Tuning a nanobody against YtxJ

The target is the bacillithiol system redox-active protein YtxJ from an Acidobacteriaceae bacterium, possibly one domain of it: MFRWGRTEAQNVPELTTVQDYEALLSRDLAIVFKHSPACVGSWLAHATVSQFLKSQPETAVYLVCVRRHRDLSRHIADHTGVQHASPQVLVFRKGQVVKTASHDQITPELLASVRESV

The starting binder is a nanobody: QVQLQESGGGLVQAGDSLRLSCAASGRVFSFLLVGWFRQAPGKEREFVAASIRETIYADSVKGRFTISRNNAKNTVYLQMNSLKPEDTAVYYCVAASPTSLTPYSSGGYEFYWGQGTQVTVSS

Folding the sequences together gives this model.
Amino acid sequence: MFRWGRTEAQNVPELTTVQDYEALLSRDLAIVFKHSPACVGSWLAHATVSQFLKSQPETAVYLVCVRRHRDLSRHIADHTGVQHASPQVLVFRKGQVVKTASHDQITPELLASVRESV
Amino acid sequence: QVQLQESGGGLVQAGDSLRLSCAASGRVFSFLLVGWFRQAPGKEREFVAASIRETIYADSVKGRFTISRNNAKNTVYLQMNSLKPEDTAVYYCVAASPTSLTPYSSGGYEFYWGQGTQVTVSS
């Protein structure tokens, strides 16, 4: 049985350009979340990512709207070699993808583990 | 099978309030997500609000819309205050539950949609 919260989830800031995506790759740790606003499953993943960001507010976590910014979403797939999915999380360390998860694999446990992978 | 039925839409003027209802029937109401999407003419369907473990709102409706639920009635509500012409759309209730038998969802979830209720906000 699930408990329904009444607290508002934290917004995930959005990436909109290739230049901003490339700047993000200079960070020691960055998380890119591909999101489709028209997909209910993507909003389930958004809730998980938002909860993580609320608990770890210093982590660089950014959202890409795959519908509004299709070229950026495609660029990320081409650059990383990670097949596009939505919802999808890509975890970068020093510009290299070290973890990915799609759909129901985007879990609180996966996100909590991002600081342990090094 | 779960059925969702929206009600409470209508024609109002800018600045007015409306309360949408979504009644669920069928299975016991234990969804991972209940929420609202809307679709204006000529636009793609867009997210409005959802109640999961936390409540999430689209930026365009934050502070104006409130999602809530009455578990005893298996009903989800969307309170819409300070309505604007931009809020004109068909509003759809949606619910998500874990699938056990069907590959209907890309994330191991089954999604249920209502038929929609029209909200029209005149300027």

The site combines a helical face of the target (Val40, Trp43, Leu44, Ala47), its N-terminal loop (Trp4 to Asn11), and its loop residues Arg67 and Asp104. The binder's CDR2 lies along the N-terminal loop and reaches the helix, which CDR1, CDR3 and the framework also cover. Numbering runs sequentially along each chain, not by an antibody scheme.

Every structure and outcome here is computed, and none has been measured. All mutations are in the binder, and each mutant is compared with the parent, the best design so far.

1. What does Tyr57→Arg + Ser106→Leu do? Tyr57, in CDR2, rests against target Glu8, while Ser106, in CDR3, has no steady partner. Prediction: the modelled interaction gets weaker. Arginine might seem a natural match for a glutamate, but the mutant cannot be placed reliably, and either mutation could be responsible.

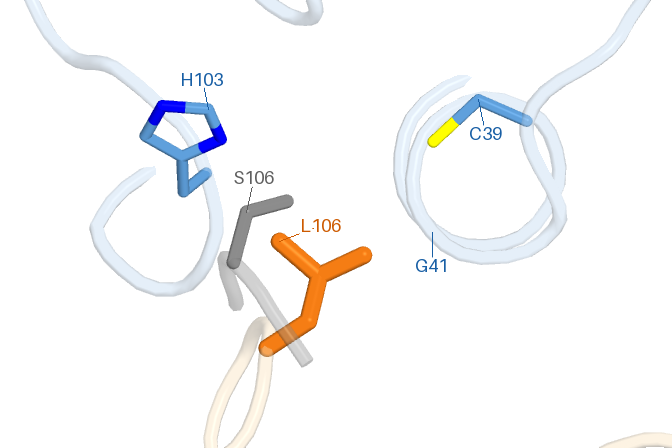
Ser106→Leu near target Cys39, Gly41 and His103, with the old side chain gray, the new one orange and target residues blue. Here and below, any dashes link polar atoms that lie close in one sampled model; the text counts only contacts that most of the models share.

2. How does Ile56→Phe + Ser106→Glu + Gly107→Lys fare? Ile56, in CDR2, sits against target Ala9, Trp43 and Ala47. In CDR3, Ser106 has no steady partner and Gly107 grazes target His103 and Asp104. Prediction: a gain, making this mutant the parent. Phe56 keeps the old contacts and adds target His46, while Glu106 and Lys107 only brush target Asp104. Binder Arg69 loses target Trp4. The ring plausibly fills the space between loop and helix better, though the three mutations cannot be separated.

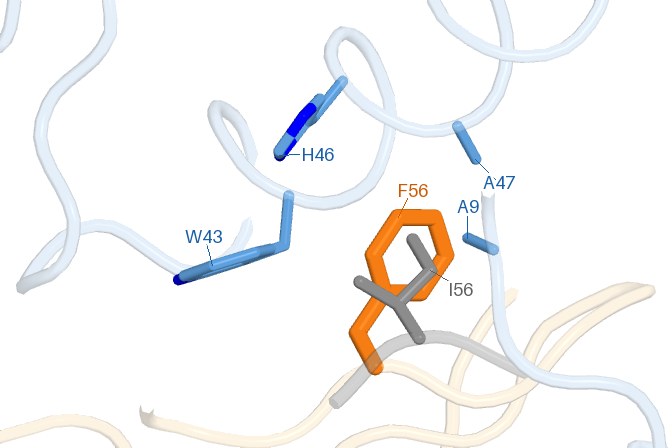
Ile56→Phe among target Ala9, Trp43, His46 and Ala47.

3. What happens with Tyr57→Ser alone? In this parent, the tyrosine only skims target Glu8. Prediction: a loss. Serine skims the same residue, so the contacts explain little. A small polar side chain may offer too little nonpolar surface here.

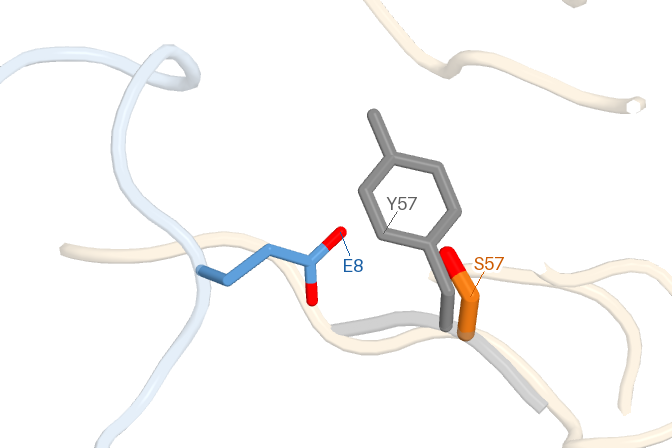
Tyr57→Ser beside target Glu8.

4. What comes of Glu54→Thr + Tyr57→Trp? Glu54, in CDR2, lies against target Ala9 and forms a salt bridge with target Lys54, while Tyr57 lightly meets target Glu8. Prediction: the modelled interaction gets much weaker, and no dependable binding geometry emerges. Threonine cannot supply the charge for the bridge, and tryptophan may be too bulky. Either could contribute.

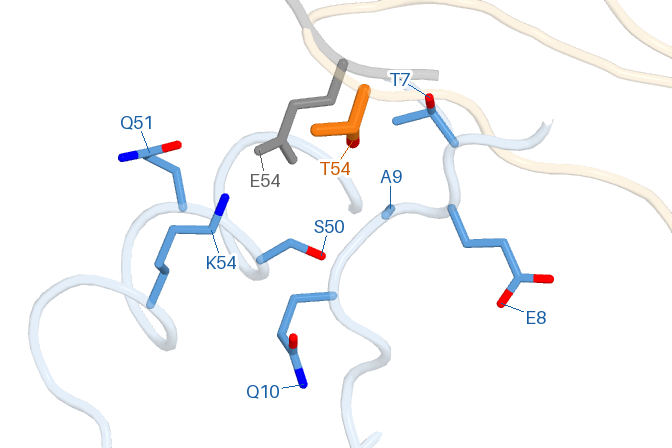
Glu54→Thr near target Ala9, Gln10 and Lys54.

5. How does the interface respond to Val94→Met + Ser105→Leu? Both are in CDR3, where Val94 contacts target Val40 and Ser105 has no lasting contact. Prediction: a large loss, with the binder's position left uncertain. The longer methionine might crowd target Val40, but the leucine could equally be at fault.

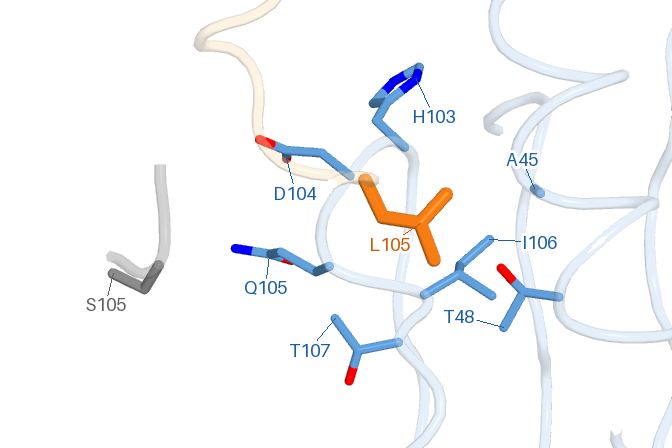
Ser105→Leu, laid onto the parent's pose, near target His103, Asp104 and Gln105.

6. What is the effect of Ser51→Arg + Tyr57→Ala? In CDR2, Ser51 has no steady partner in this parent, and Tyr57 grazes target Glu8. Prediction: a much weaker modelled interaction, without a trustworthy arrangement of the chains. Alanine strips away bulk, as serine did at position 57, and arginine may not fit beside the target's N-terminal loop.

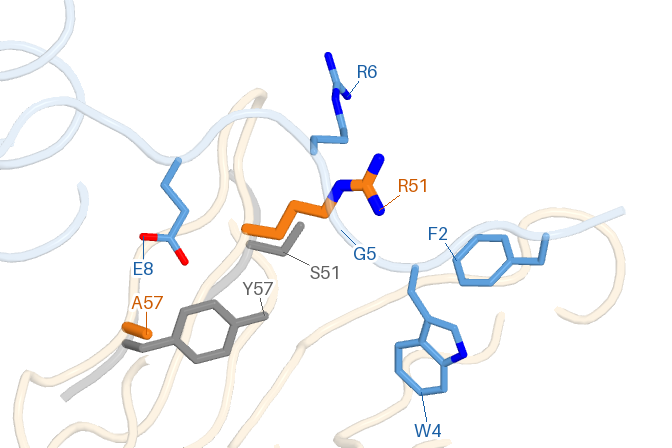
Ser51→Arg + Tyr57→Ala near target Trp4, Gly5, Arg6 and Glu8.

7. Where does Glu54→Ser + Ala96→Val lead? Glu54 meets target Ala9 and pairs with target Lys54, while Ala96, in CDR3, lightly touches target Val40 and Leu44. Prediction: a loss. Ser54 keeps target Ala9 but forfeits the salt bridge, and Val96 brushes only target Val40. The backbone hydrogen bond from binder Gly108 to target Asp104 also disappears. Either missing polar link could matter.

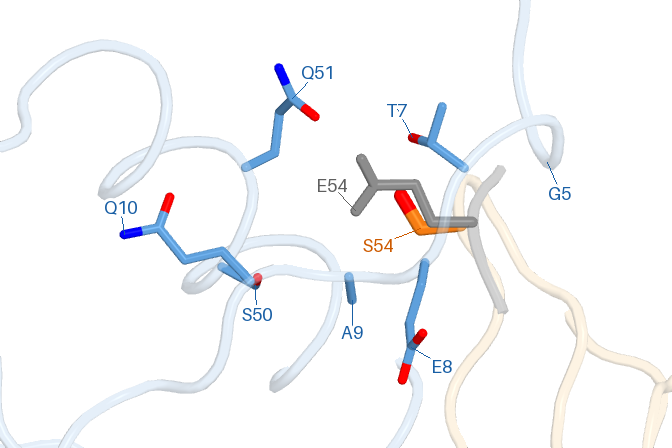
Glu54→Ser near target Ala9, Gln10 and Ser50.

8. What does Thr55→Ile + Phe56→Tyr bring? Thr55, in CDR2, hydrogen bonds to the backbone of target Thr7, and Phe56 sits among target Ala9, Trp43, His46 and Ala47. Prediction: the modelled interaction gets stronger, and this mutant becomes the parent. Ile55 leans on target Gly5 and makes backbone-to-backbone hydrogen bonds with target Thr7 and Ala9. Tyr56 keeps the ring's partners. Binder Val34 now meets target Trp4, and binder Ile52 reaches target Trp43. Together, the mutations seem to seat CDR2 more snugly.

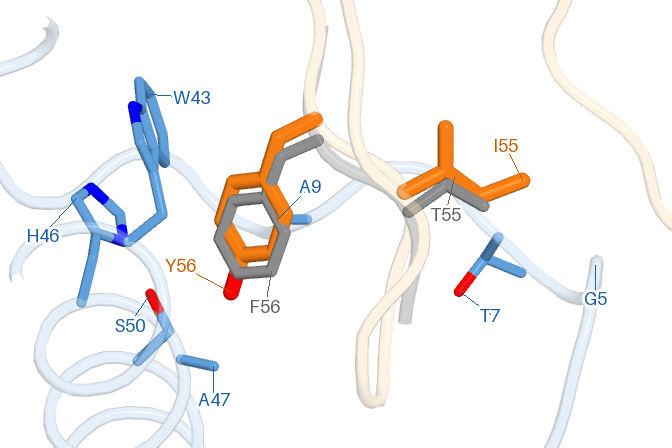
Thr55→Ile + Phe56→Tyr near target Gly5, Thr7, Ala9, Trp43 and His46.

9. How does Leu33→Phe + Ile55→Gly + Phe111→Asn compare? Leu33, in CDR1, covers target Val40 and Leu44. Ile55 lies along the target's N-terminal loop, and Phe111, in CDR3, contacts target Val40. Prediction: a loss, with the binder shifting position. Phe33 adds target Trp43, Gly55 keeps only the backbone bonds, and Asn111 scarcely reaches target Val40. Binder Tyr109 gains target Gly41, but binder Val34, Ile52 and Val94 lose target Trp4, Trp43 and Val40, respectively. Thinner hydrophobic packing is a likely cause.

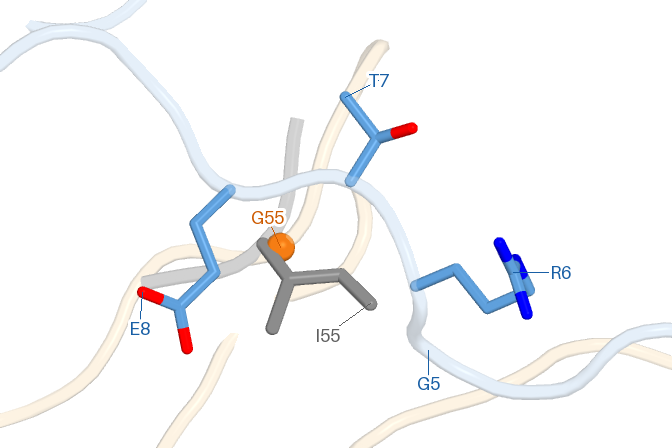
Ile55→Gly beside target Gly5, Arg6, Thr7 and Glu8.

10. What follows from Leu32→Asn + Ile52→Gly? Leu32, in CDR1, just touches target Leu44, while Ile52, in CDR2, presses against target Trp43 and Ala47. Prediction: the modelled interaction weakens sharply, and the binder has no reliable placement. Both mutations remove nonpolar surface facing the helix, and glycine may also loosen CDR2.

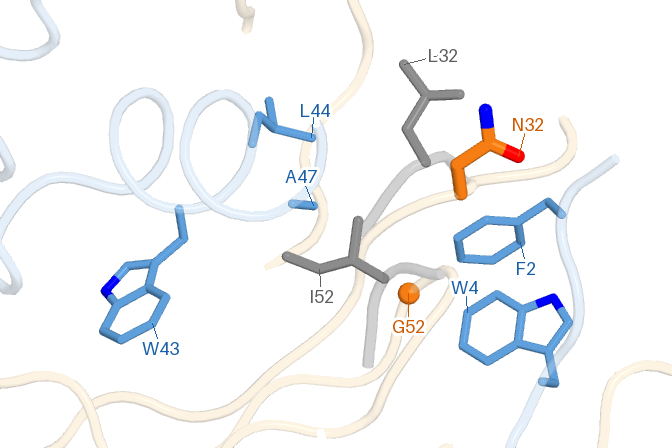
Leu32→Asn + Ile52→Gly, laid onto the parent's pose, near target Trp43, Leu44 and Ala47.

11. What does Ile52→Val + Gly108→Trp change? Ile52 spans target Trp43 and Ala47, and Gly108, in CDR3, grazes target Asp104. Prediction: a loss. Trp108 contacts target Asp104 and Thr107 and hydrogen bonds to the former's backbone. Binder Leu33 gains target Trp43, and binder Tyr56 bonds to target His46. Val52, however, no longer reaches target Trp43. That gap may outweigh the additions, or the tryptophan may carry a cost of its own.

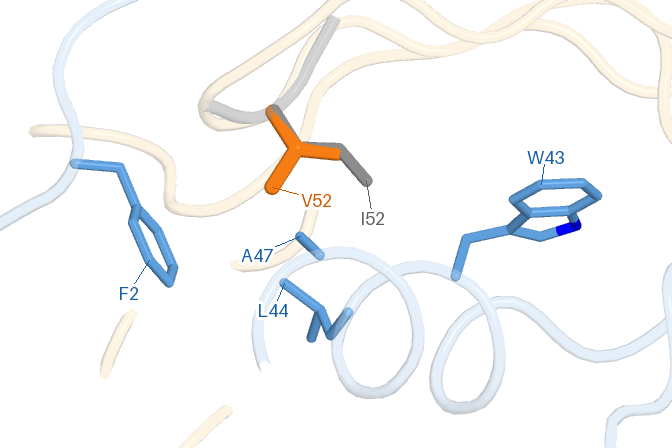
Ile52→Val near target Trp43, Leu44 and Ala47.

12. How does CDR2 take Arg53→Phe + Glu54→Asn + Ile55→Thr? Arg53 lies against target Gln51, and Glu54 holds target Ala9 and Lys54. Ile55 contacts target Gly5 and pairs with the loop backbone. Prediction: a large loss, and the binder moves. Phe53 keeps target Gln51, but Asn54 and Thr55 merely brush the target, without the salt bridge or backbone bonds. Binder Leu33 trades target Val40 for Trp43, while binder Val34 and Ile52 lose target Trp4 and Trp43, respectively. CDR2 appears to lose its grip on the loop.

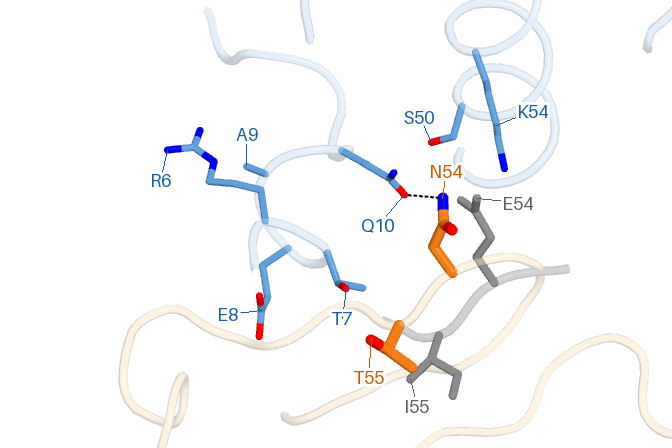
Glu54→Asn + Ile55→Thr near target Thr7, Glu8, Ala9, Gln10 and Lys54.

13. What happens with Tyr57→Leu alone? Here the tyrosine rests against target Glu8. Prediction: a stronger modelled interaction, so this mutant takes over as parent. Leucine has the same partner, and the contacts alone do not explain the gain. A medium-sized nonpolar side chain may best suit the carbon stem of target Glu8. That fits the loss with serine and, less directly, the paired mutants carrying alanine, arginine or tryptophan.

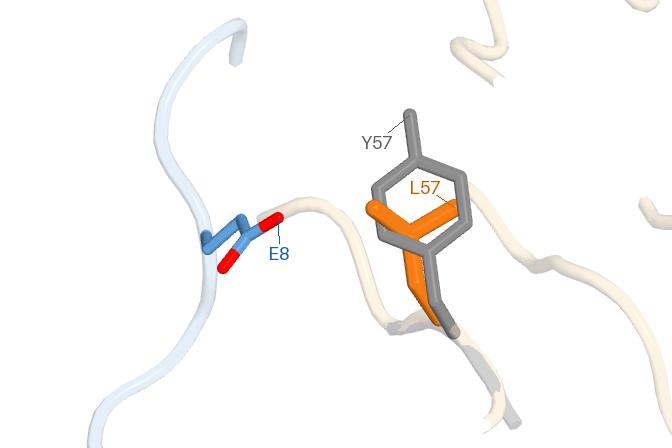
Tyr57→Leu beside target Glu8.

14. What results from Ile52→Val + Ala96→Val + Tyr109→Pro? Ile52 contacts target Trp43 and Ala47, and Ala96 skims target Val40 and Leu44. Tyr109, in CDR3, bridges target Leu44 and Asp104. Prediction: the modelled interaction gets weaker. Val52 again misses target Trp43, Val96 adds nothing, and Pro109 keeps only target Asp104. Binder Leu32 settles onto target Leu44, binder Leu33 swaps target Val40 for Trp43, and binder Gly108 loses its hydrogen bond to target Asp104. The shorter side chains probably cover the helix less well.

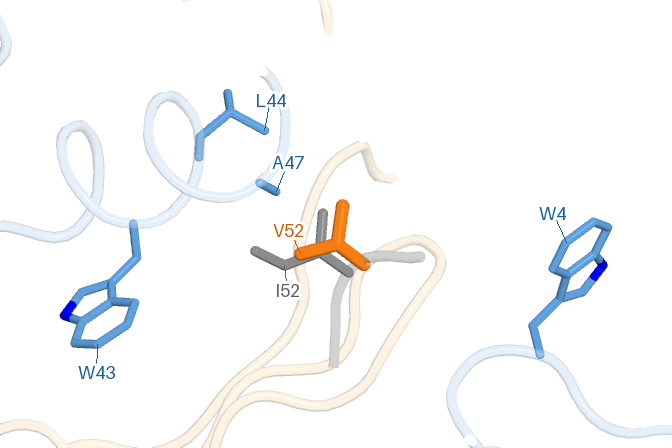
Ile52→Val near target Trp4, Trp43, Leu44 and Ala47.

15. How does Tyr56→Gly + Phe111→Trp turn out? Tyr56 nestles among target Ala9, Trp43, His46 and Ala47, while Phe111 covers target Val40 and Gly41. Prediction: a large loss, with no convincing fit between the chains. Removing the ring presumably leaves a gap between the target's loop and helix, although crowding by Trp111 cannot be excluded.

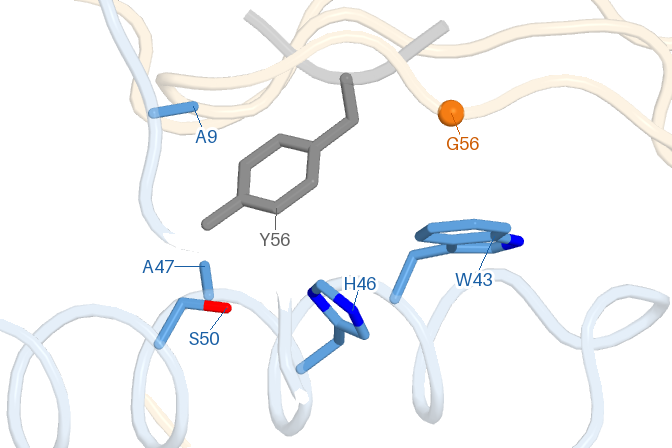
Tyr56→Gly among target Ala9, Trp43, His46, Ala47 and Ser50.

16. What does Ser51→Thr + Ile55→Thr do? Ser51 grazes target Trp4 and Gly5. Ile55 contacts target Gly5, Arg6 and Glu8, and its backbone bonds to target Thr7 and Ala9. Prediction: a much weaker modelled interaction. Thr51 makes the same light contacts. Thr55 keeps target Gly5 and the backbone bonds but loses target Arg6 and Glu8, and binder Arg69 lets go of target Trp4. Backbone pairing may need a larger nonpolar side chain in support, though Thr51 could share the blame.

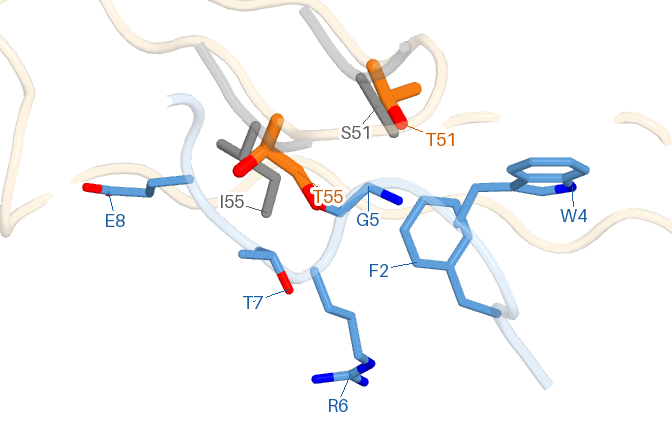
Ser51→Thr + Ile55→Thr near target Trp4, Gly5, Arg6, Thr7 and Glu8.

The best design is mutant 13, which differs from the start by Thr55→Ile + Ile56→Tyr + Tyr57→Leu + Ser106→Glu + Gly107→Lys. Its modelled interaction is far stronger than the start's, with moderate confidence in the interface: QVQLQESGGGLVQAGDSLRLSCAASGRVFSFLLVGWFRQAPGKEREFVAASIREIYLADSVKGRFTISRNNAKNTVYLQMNSLKPEDTAVYYCVAASPTSLTPYSEKGYEFYWGQGTQVTVSS

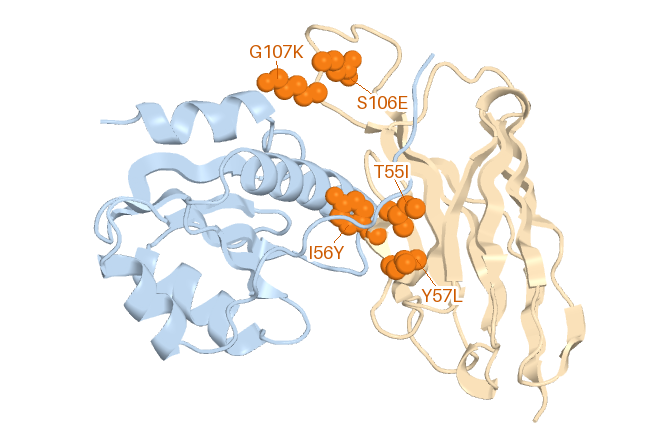
The whole final complex, with the target pale blue, the binder pale orange and side chains that differ from the start as orange spheres.

The predictions favor a CDR2 that grips the target's N-terminal loop and helix together. In the binder, that means isoleucine at 52 to reach target Trp43, glutamate at 54 for target Lys54, isoleucine at 55 with its backbone paired to the loop, an aromatic ring at 56 between loop and helix, and leucine at 57 against target Glu8. Around target Val40 and Leu44, the favored design keeps hydrophobic cover from binder Leu33, Phe37, Val94, Tyr109, Phe111 and Trp113. Binder Glu44 pairs with target Arg67, and binder Gly108 bonds to target Asp104.

The predictions disfavor shrinking binder positions 52, 55 or 56, removing the charge at 54, and enlarging 51 or 96. Only position 57 is tested on its own, so the other preferences are inferences from combined mutations.